# Notebook: a three-helix minibinder against a DUF86 domain protein

## The two chains and the site

Target, DUF86 domain-containing protein from Rhodomicrobium: MTASSHSNTARNLAQVVENIDVIEAYVAGLEESAFLADAKTRDAVERCLQRLIEALDRIRKRGDENIIPGLPWTGIQGLGNRLRHEYDAIDGVQIWAIVKEDLPSLKTAALKALKGFG
Starting binder, 64 residues: MSEAGFIFFLARLVLIILEKQGKKDEDYEKIERIMRRAGTYKDLTPEEYEDVKKFVFDYFEENS

The two are predicted to dock like this:
């Protein structure tokens, strides 16, 4: 079903973007030291990251990897479940680095892919 | 996001998972040092990039 397949992948891309937007709102105005000291915010950011990874994995599972070309999709499998399993022992430094260095370009790529559905 | 950017992102996730599992071996320590020094994928040397890429792919092959 072409419409169903198109809708599912577009929805998962939107979920990637939405979770990045929520993370950015959570950390807006924070310095790294403030983030590291804020367990509630760190926990919230990690949960958004888990949902983001799960959305990417759903795109991979549907065989739609080419919608974001150049990503080594074989590395996405199962990461969300693994992060959830270890939720009590968070390395905030690495989470902060993901938020500041990795998520902006991922958001750009997801938005570009979404335009392809429009 | 470039392949290098995505590999760097995956490496951070793998380091987090391995630390949570208590599996910090020599390869973990090497990659963690590289990642800490570089800060972003743009500052990896070509040799460092290949090391990080191998680390990520080895992780998923061992845990597939």
């Amino acid at each position: 079903m072409t419409a169903s397949s198109h809708s599912n992948t577009a929805r998962n891309l939107a979920q990637v973007v939405e979770n990045i937007d929520v993370i950015e709102a959570y950390v807006a105005g924070l310095e790294e030291s403030a983030f590291l000291a804020d367990a509630k915010t760190r926990d919230a950011v990690e949960r958004c990251l888990q949902r983001l990874i799960e959305a990417l994995d759903r795109i991979r599972k549907r065989g739609d990897e080419n919608i974001i070309p150049g990503l080594p999709w074989t590395g996405i499998q199962g990461l969300g479940n693994r992060l959830r399993h270890e939720y009590d022992a968070i390395d905030g430094v690495q989470i902060w680095a993901i938020v500041k260095e990795d998520l902006p370009s991922l958001k750009t790529a997801a938005l570009k892919a979404l335009k392809g559905f429009g | 996001m470039s392949e290098a950017g995505f590999i760097f992102f995956l490496a951070r996730l793998v380091l987090i998972i391995l630390e949570k599992q208590g599996k910090k071996d020599e390869d973990y320590e090497k990659i963690e040092r590289i990642m800490r020094r570089a800060g972003t994928y743009k500052d990896l040397t070509p040799e460092e990039y290949e090391d990080v890429k191998k680390f990520v792919f080895d992780y998923f092959e061992e845990n597939s």

The site considered here combines helical and loop segments of the target. The helical part includes Glu46, Leu49 and Ile53, then Thr74 to Leu83, then Val93 to Leu106. The loops run from Ile68 to Pro72 and from His85 to Asp91. Greasy side chains such as Leu49, Leu79 and Ile98 lie among charged ones: Glu101, Asp102, Asp91 and Arg82.

No one has measured binding for these designs; the structures and the rankings alike are outputs of a structure prediction model. Each variant is compared with the reference, the best design so far. The starting binder is the first reference, and the model cannot place it on the target with confidence, so its side chains have no reliable contacts to report.

## Helix 1, the first half

The first variant carries Glu3→Leu + Phe6→Ile + Leu13→Ile, all in helix 1. None of the three old residues has a dependable contact. The variant ranks lower, and the reference stays. The new side chains cannot be placed reliably either. One possible reason is that isoleucine, smaller than phenylalanine, fills less space at position 6.

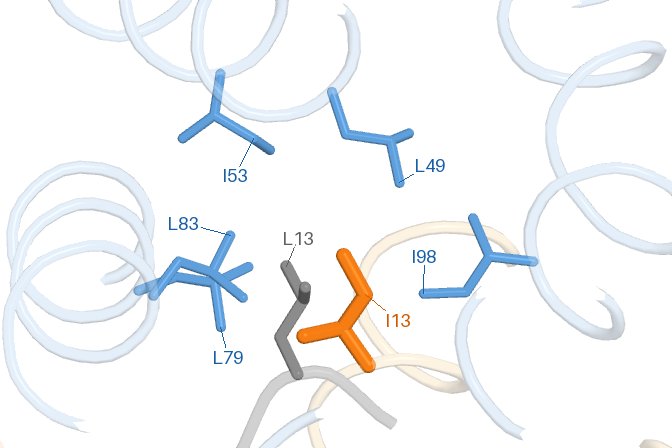
Close-up of Leu13→Ile, old side chain gray, new one orange, and target residues Leu49, Ile53, Leu79, Leu83 and Ile98 blue. Only one of the repeated predictions is pictured each time, with dashes for its possible hydrogen bonds; some don't hold up in repeat predictions, and the text doesn't count them.

The next variant is Phe6→Ile + Ile16→Arg, again in helix 1, where the old contacts remain unknown. It ranks lower than the reference and is set aside. The pose is still uncertain, but arginine puts a positive charge where a greasy side chain was, which may be poorly tolerated at position 16.

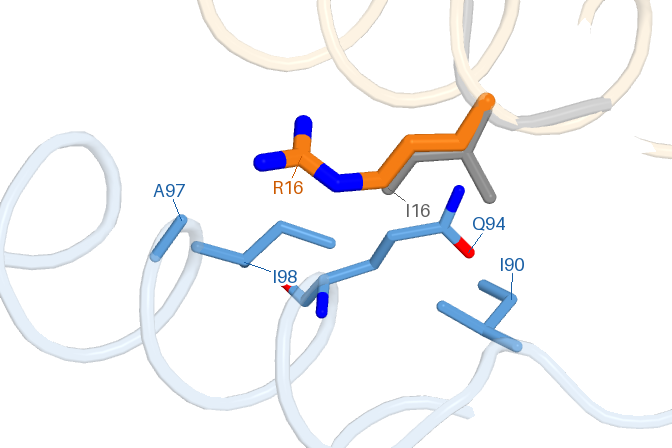
Close-up of Ile16→Arg, the old binder laid onto the new pose, with target residues Ile90, Gln94, Ala97 and Ile98.

Leu10→Pro + Leu13→Phe + Ile16→Glu changes three greasy residues of helix 1, none with an assignable contact. Against the reference, this variant ranks lower and is not kept. No trustworthy contacts appear afterward. Proline tends to interrupt helices, so Pro10 may disturb the segment that carries the other two mutations.

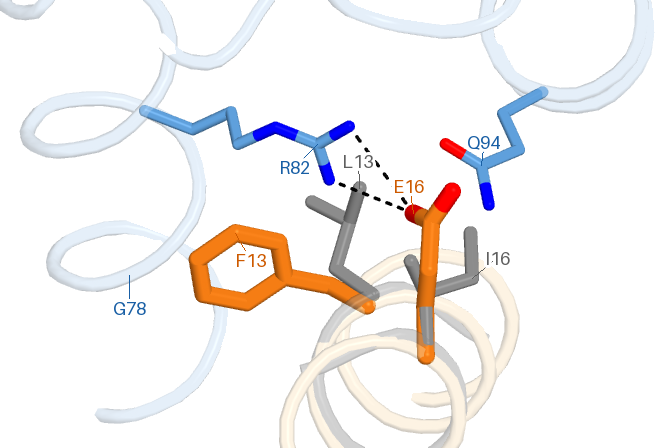
Close-up of Leu13→Phe and Ile16→Glu, the old binder laid onto the new pose, with target residues Gly78, Arg82 and Gln94.

Arg12→Trp + Leu15→Ile pairs a charged position with a greasy one in helix 1. What either old residue touches is not settled. The reference keeps its place, since the variant ranks lower. The model gives no firm contacts for Trp12 or Ile15. The loss of arginine's positive charge, at a site with several acidic residues, is a plausible cause.

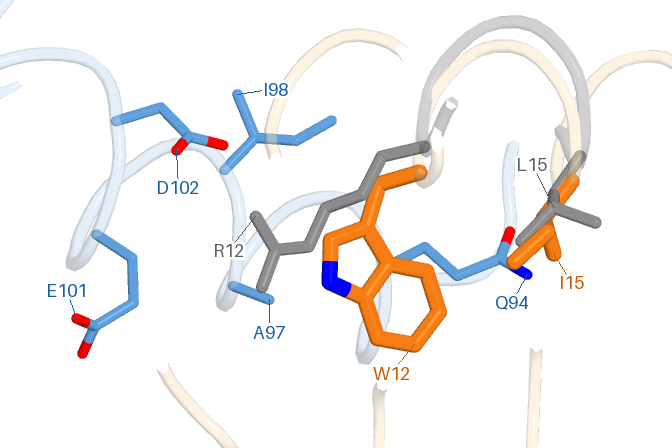
Close-up of Arg12→Trp and Leu15→Ile, with target residues Gln94, Ala97, Ile98, Glu101 and Asp102.

Met1→Gln + Phe6→Lys + Ile16→Thr reaches from the loop at the binder's start into helix 1. The old residues' partners are unknown. This variant also ranks lower, and nothing is carried forward. Its placement is no more certain than before. All three mutations swap a greasy side chain for a more polar one, which may weaken the predicted packing.

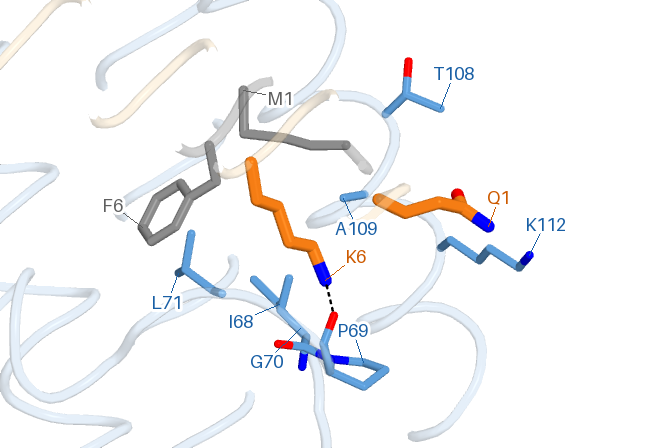
Close-up of Phe6→Lys and Met1→Gln, with target residues Ile68, Pro69, Gly70, Leu71, Thr108, Ala109 and Lys112.

Phe6→Tyr + Phe9→Asp + Thr40→Ser alters two aromatic residues in helix 1 and a small polar one in a loop. No old contact can be named. The variant ranks lower, so the reference is unchanged. With the pose still in doubt, the likeliest suspect is Asp9, a small charged residue in place of a large greasy one.

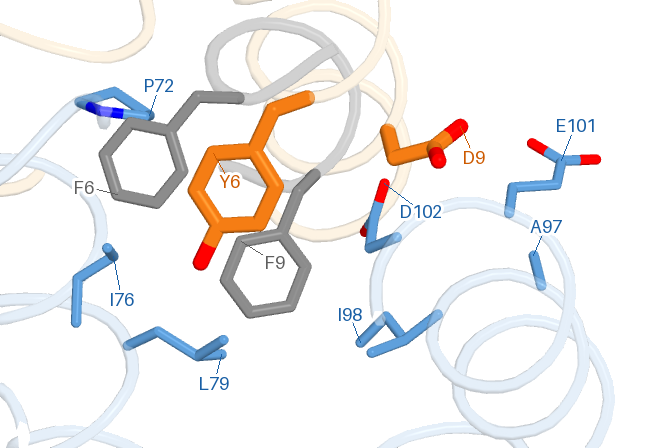
Close-up of Phe6→Tyr and Phe9→Asp, with target residues Pro72, Ile76, Leu79, Ala97, Ile98, Glu101 and Asp102.

## Helix 1, toward its far end

Ile7→Leu + Arg12→Gln + Leu13→Ile stays within helix 1, and the old side chains still lack a reliable position on the target. It ranks lower than the reference and is dropped. The new contacts are equally unresolved. Two of the mutations exchange leucine and isoleucine, which are alike in size; glutamine's missing charge at position 12 is the larger chemical change.

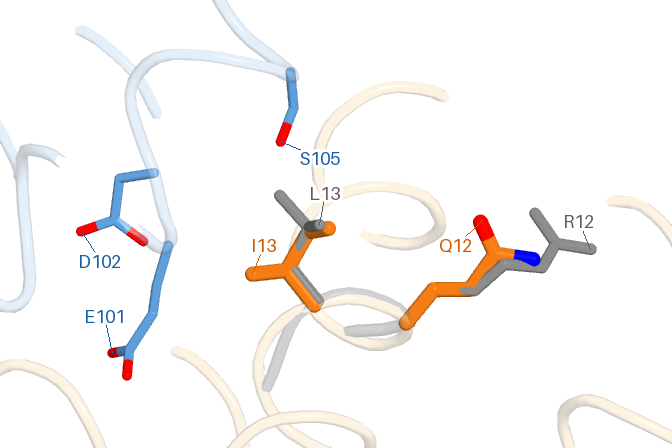
Close-up of Leu13→Ile and Arg12→Gln, the old binder laid onto the new pose, with target residues Glu101, Asp102 and Ser105.

Gly5→Ser + Arg12→Gln + Lys20→Arg spreads along helix 1, without known partners for the old residues. Again the variant ranks lower and the reference stands. No confident placement emerges. Lys20→Arg preserves the positive charge, whereas Arg12→Gln removes one, so position 12 may matter more here, though the mutations are not separated.

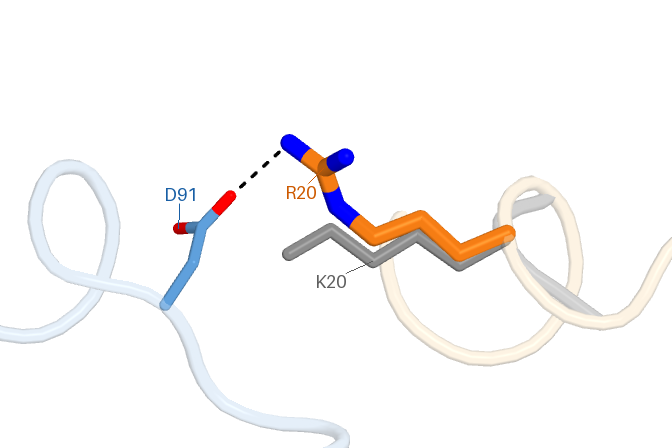
Close-up of Lys20→Arg, the old binder laid onto the new pose, with target residue Asp91.

Phe9→Met + Leu10→Glu + Lys20→Arg also lies in helix 1. The old contacts are undetermined. Ranked against the reference, the variant comes out lower and goes no further. The model remains unsure where it sits. Glu10 brings a negative charge to a formerly greasy position, which could cost more than the two milder exchanges.

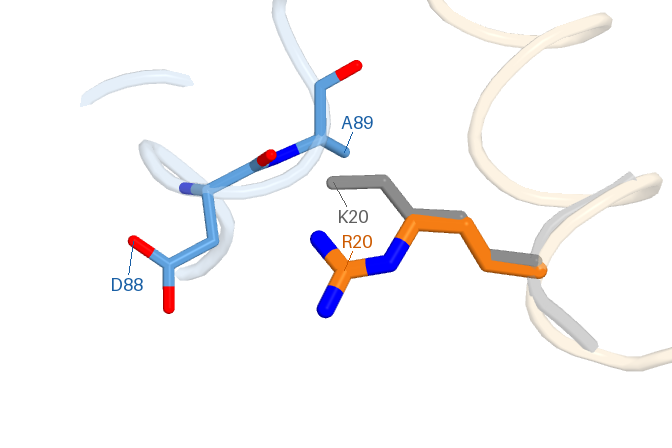
Close-up of Lys20→Arg, the old binder laid onto the new pose, with target residues Asp88 and Ala89.

Arg12→Ile + Glu19→Lys changes the charge at two helix 1 positions whose old partners cannot be read. The variant ranks lower, leaving the reference as it was. Ile12 and Lys19 gain no dependable contacts. Removing the positive charge at position 12 may again be unfavorable, even though isoleucine is greasy.

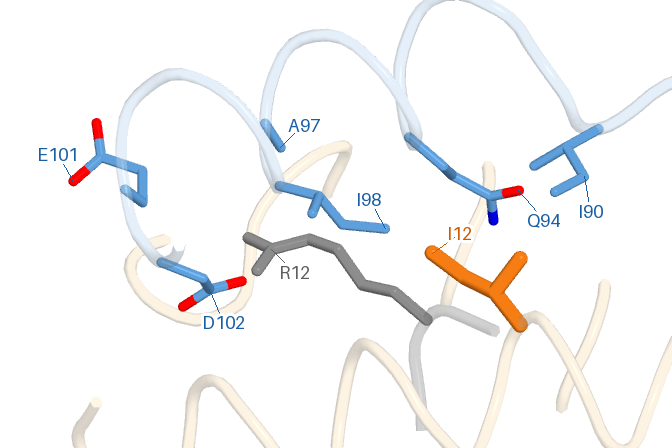
Close-up of Arg12→Ile, with target residues Ile90, Gln94, Ala97, Ile98, Glu101 and Asp102.

Glu3→Arg + Arg12→Glu + Ile16→Gln makes three changes in helix 1, with no firm contact recorded for the old side chains. The variant ranks lower and the reference is retained. The pose stays unresolved. Glu12 reverses the charge rather than just removing it, and that may sit badly near an acidic part of the target.

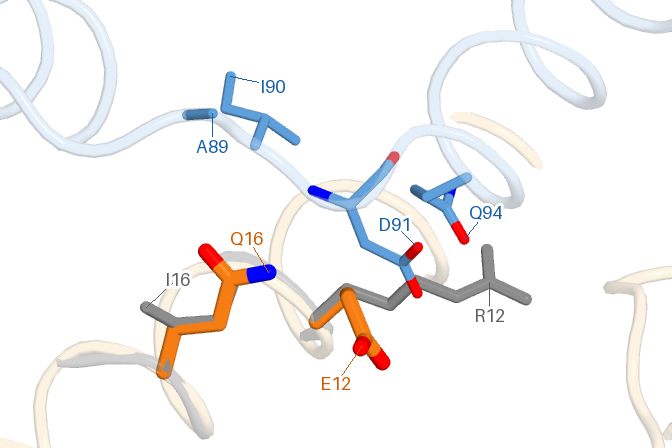
Close-up of Arg12→Glu and Ile16→Gln, the old binder laid onto the new pose, with target residues Ala89, Ile90, Asp91 and Gln94.

## Helix 1 beside helix 3

Phe6→Ile + Asp51→Glu + Phe60→Leu links helix 1 to helix 3, where positions 51 and 60 lie. None of the old residues has an established contact. This variant ranks lower, and its mutations are left behind. There is still no reliable pose to explain it; the smaller, nonaromatic side chain at position 6 may contribute.

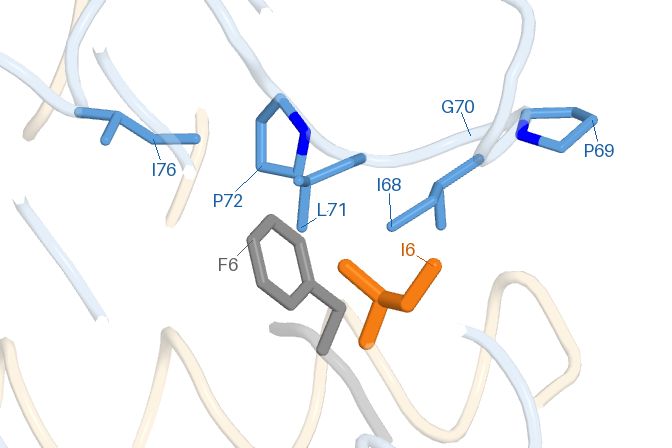
Close-up of Phe6→Ile, with target residues Ile68, Pro69, Gly70, Leu71, Pro72 and Ile76.

Leu10→Met + Gln21→Glu + Phe60→Met changes both ends of the helix 1 surface and one residue of helix 3. The old partners are unknown. The variant ranks far higher and becomes the reference, with all three mutations carried forward. The pose is now confident: Met10 packs against the target's Gly75 and Ile76, Met60 against Gly75 and Leu79, and Glu21 makes slight contact with Arg82. Methionine's flexible, greasy side chain may suit this surface, but the three effects cannot be separated.

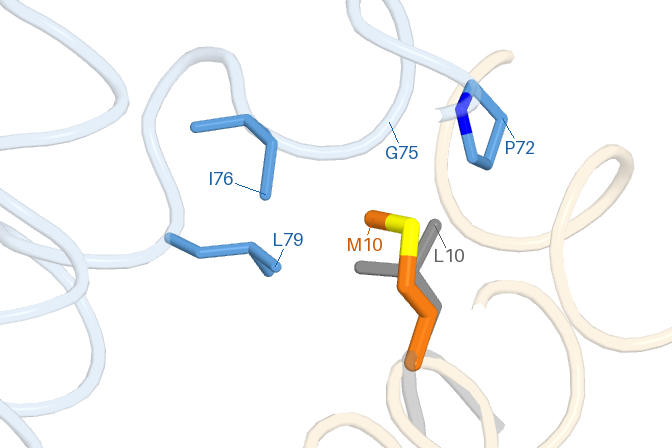
Close-up of Leu10→Met, with target residues Pro72, Gly75, Ile76 and Leu79.

Phe9→Ile + Glu19→Arg + Asn63→Arg can be judged against known contacts. In the reference, Phe9 packs against the target's Leu49, Ile53, Ile98, Asp102 and Leu106. Glu19 touches Ile90 and hydrogen-bonds to the backbone of Asp91, despite the like charge nearby. Asn63, in helix 3, hydrogen-bonds to Arg82. The variant ranks far lower, so the reference remains. The confident pose is gone, and with it any reliable new contacts. Arg63 would place a second positive charge near Arg82, one possible source of strain.

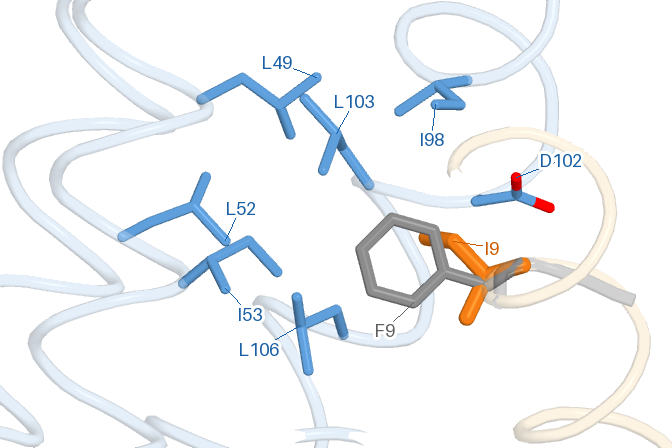
Close-up of Phe9→Ile, the variant laid onto the earlier design's pose, with target residues Leu49, Leu52, Ile53, Ile98, Asp102, Leu103 and Leu106.

## Arg12 and its surroundings

Arg12→Asp + Leu13→Pro alters neighbors in helix 1. Arg12 forms a salt bridge with the target's Asp102 and packs against Ala97 and Ile98; Leu13 packs against Leu49, Ile53 and Ile98. The variant ranks far lower and is rejected. The model no longer places the binder confidently. Asp12 would set negative against negative near Asp102, a likely contributor, though Pro13 could also be responsible.

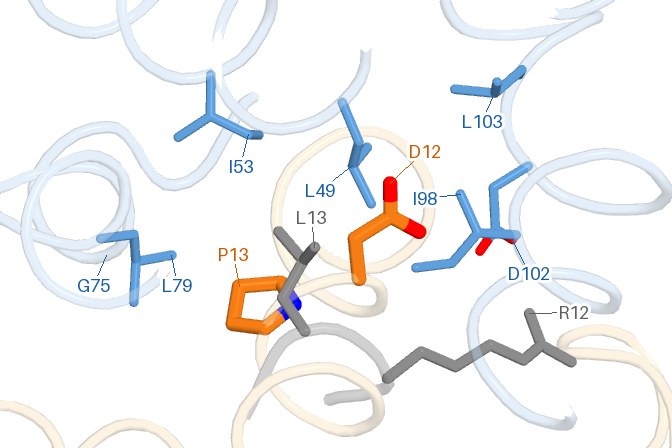
Close-up of Arg12→Asp and Leu13→Pro, the variant laid onto the earlier design's pose, with target residues Leu49, Ile53, Gly75, Leu79, Ile98, Asp102 and Leu103.

Val14→Ile + Ile16→Val + Tyr41→Pro combines two helix 1 mutations with one in a loop. Ile16 packs against the target's Gln94 and Ile95, while Val14 and Tyr41 have no lasting target contact. The variant ranks higher and is the new reference, keeping all three. Val16 holds the same two partners, and Ile14 and Pro41 still touch nothing steadily. Elsewhere, Ile17 gains Leu79, Lys20 gains Leu83 and Met60 gains Pro72. The contacts at the mutated positions do not explain the rise.

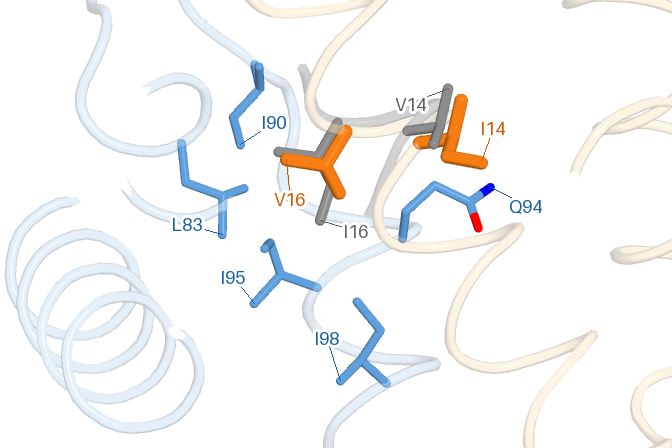
Close-up of Ile16→Val and Val14→Ile, with target residues Leu83, Ile90, Gln94, Ile95 and Ile98.

Arg12→Gln + Glu19→Lys + Asn63→Ser touches three polar contacts. Arg12 pairs with the target's Asp102 and packs against Ala97, Ile98 and Glu101; Glu19 packs against Ile90 and hydrogen-bonds to Asp91's backbone; Asn63 hydrogen-bonds to Arg82. The variant ranks far lower, and the reference is kept. The pose shifts. Gln12 retains Ile98 and Asp102 without the salt bridge, Lys19 gains one with Asp91, and Ser63 keeps its hydrogen bond. Met1 loses Asp102, Ser105 and Leu106, while Phe6 picks up Leu56, Leu106 and Ala109. Losing the charge pair at Asp102 may outweigh the new one at Asp91.

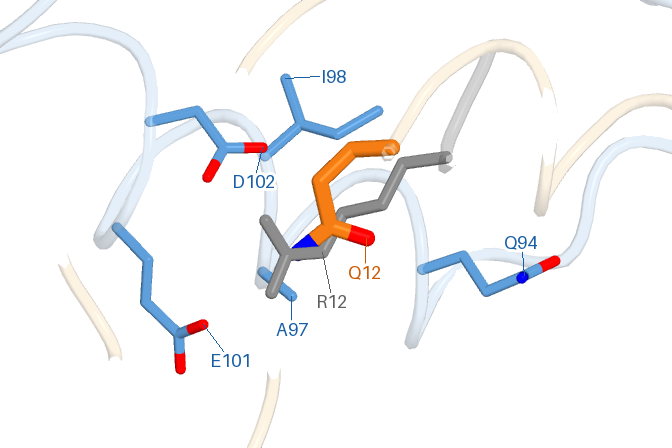
Close-up of Arg12→Gln, with target residues Gln94, Ala97, Ile98, Glu101 and Asp102.

## Phe8, Phe9 and the outlying positions

Phe8→Leu + Asp27→Glu pairs a helix 1 residue with one in helix 2. Phe8 only grazes the target's Asp102, and Asp27 has no steady target contact. The variant ranks higher and takes over as the reference, carrying both mutations. Neither Leu8 nor Glu27 touches the target steadily. Instead, the binder's Arg36 gains a salt bridge with Asp91 and packing against Val93. How the mutations bring this about is not visible in the contacts.

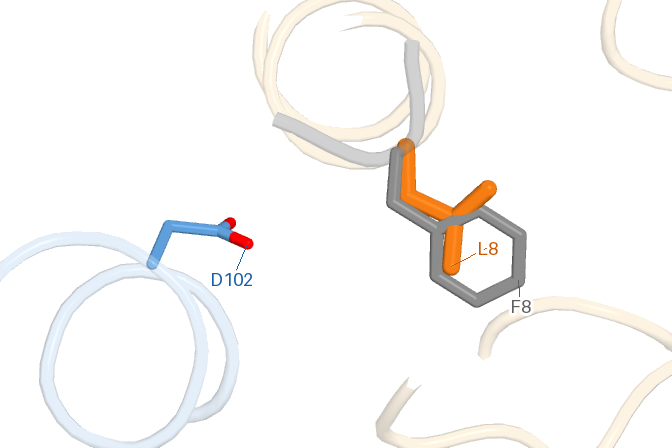
Close-up of Phe8→Leu, with target residue Asp102.

Phe9→Asp + Glu19→Tyr + Gly39→Asn spans helix 1 and a loop. Phe9 packs against the target's Ile98, Asp102 and Leu106; Glu19 touches Ile90 and hydrogen-bonds to Asp91's backbone; Gly39 makes a marginal contact with Glu101. The variant ranks far lower, so the reference does not change. No confident pose survives. Asp9 would bring a negative charge near Asp102 and give up greasy bulk, a reasonable but unisolated explanation.

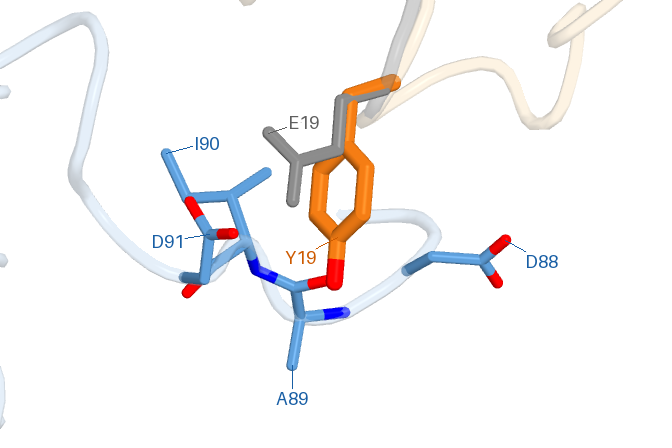
Close-up of Glu19→Tyr, the variant laid onto the earlier design's pose, with target residues Asp88, Ala89, Ile90 and Asp91.

The overall best is therefore the variant with Phe8→Leu + Asp27→Glu, built on the two earlier sets of accepted mutations. It ranks far higher than the starting binder, with a confident predicted interface.

Final binder: MSEAGFILFMARLILVILEKEGKKDEEYEKIERIMRRAGTPKDLTPEEYEDVKKFVFDYMEENS

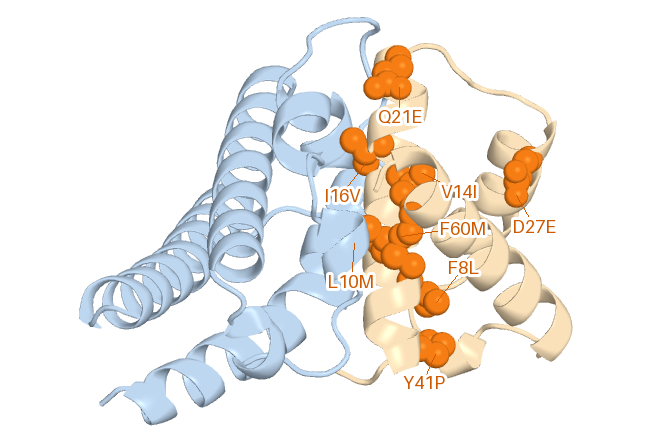
The whole final complex, target pale blue and binder pale orange, with side chains that differ from the start as orange spheres.

## What this target wants from a binder

The predictions favor a greasy face on helix 1. Phe6 meets the target's 68–72 loop, Phe9 meets Ile98 and Leu106, and Leu13 meets Leu49, Ile53, Leu79 and Ile98. Methionine is favored at positions 10 and 60, near Gly75, and valine is accepted at 16, beside Gln94 and Ile95. Polar or charged replacements at 6, 9, 10 and 16 appear only in lower-ranked variants, as does proline at 10 or 13.

Charge matters around that face. Position 12 favors arginine, which pairs with Asp102; every replacement tried there ranks lower. Position 19 favors glutamate despite nearby Asp91, since lysine, arginine and tyrosine all fare worse in combination. Lys20 pairs with Glu46, Glu21 with Arg82, and Arg36 with Asp91. Asn63 hydrogen-bonds to Arg82, where an added positive charge looks risky.

Every variant joins at least two mutations, so these are preferences of position, not proven single effects. The predictions favor keeping the greasy face and the Arg12 pairing intact, and avoiding acids near Asp102.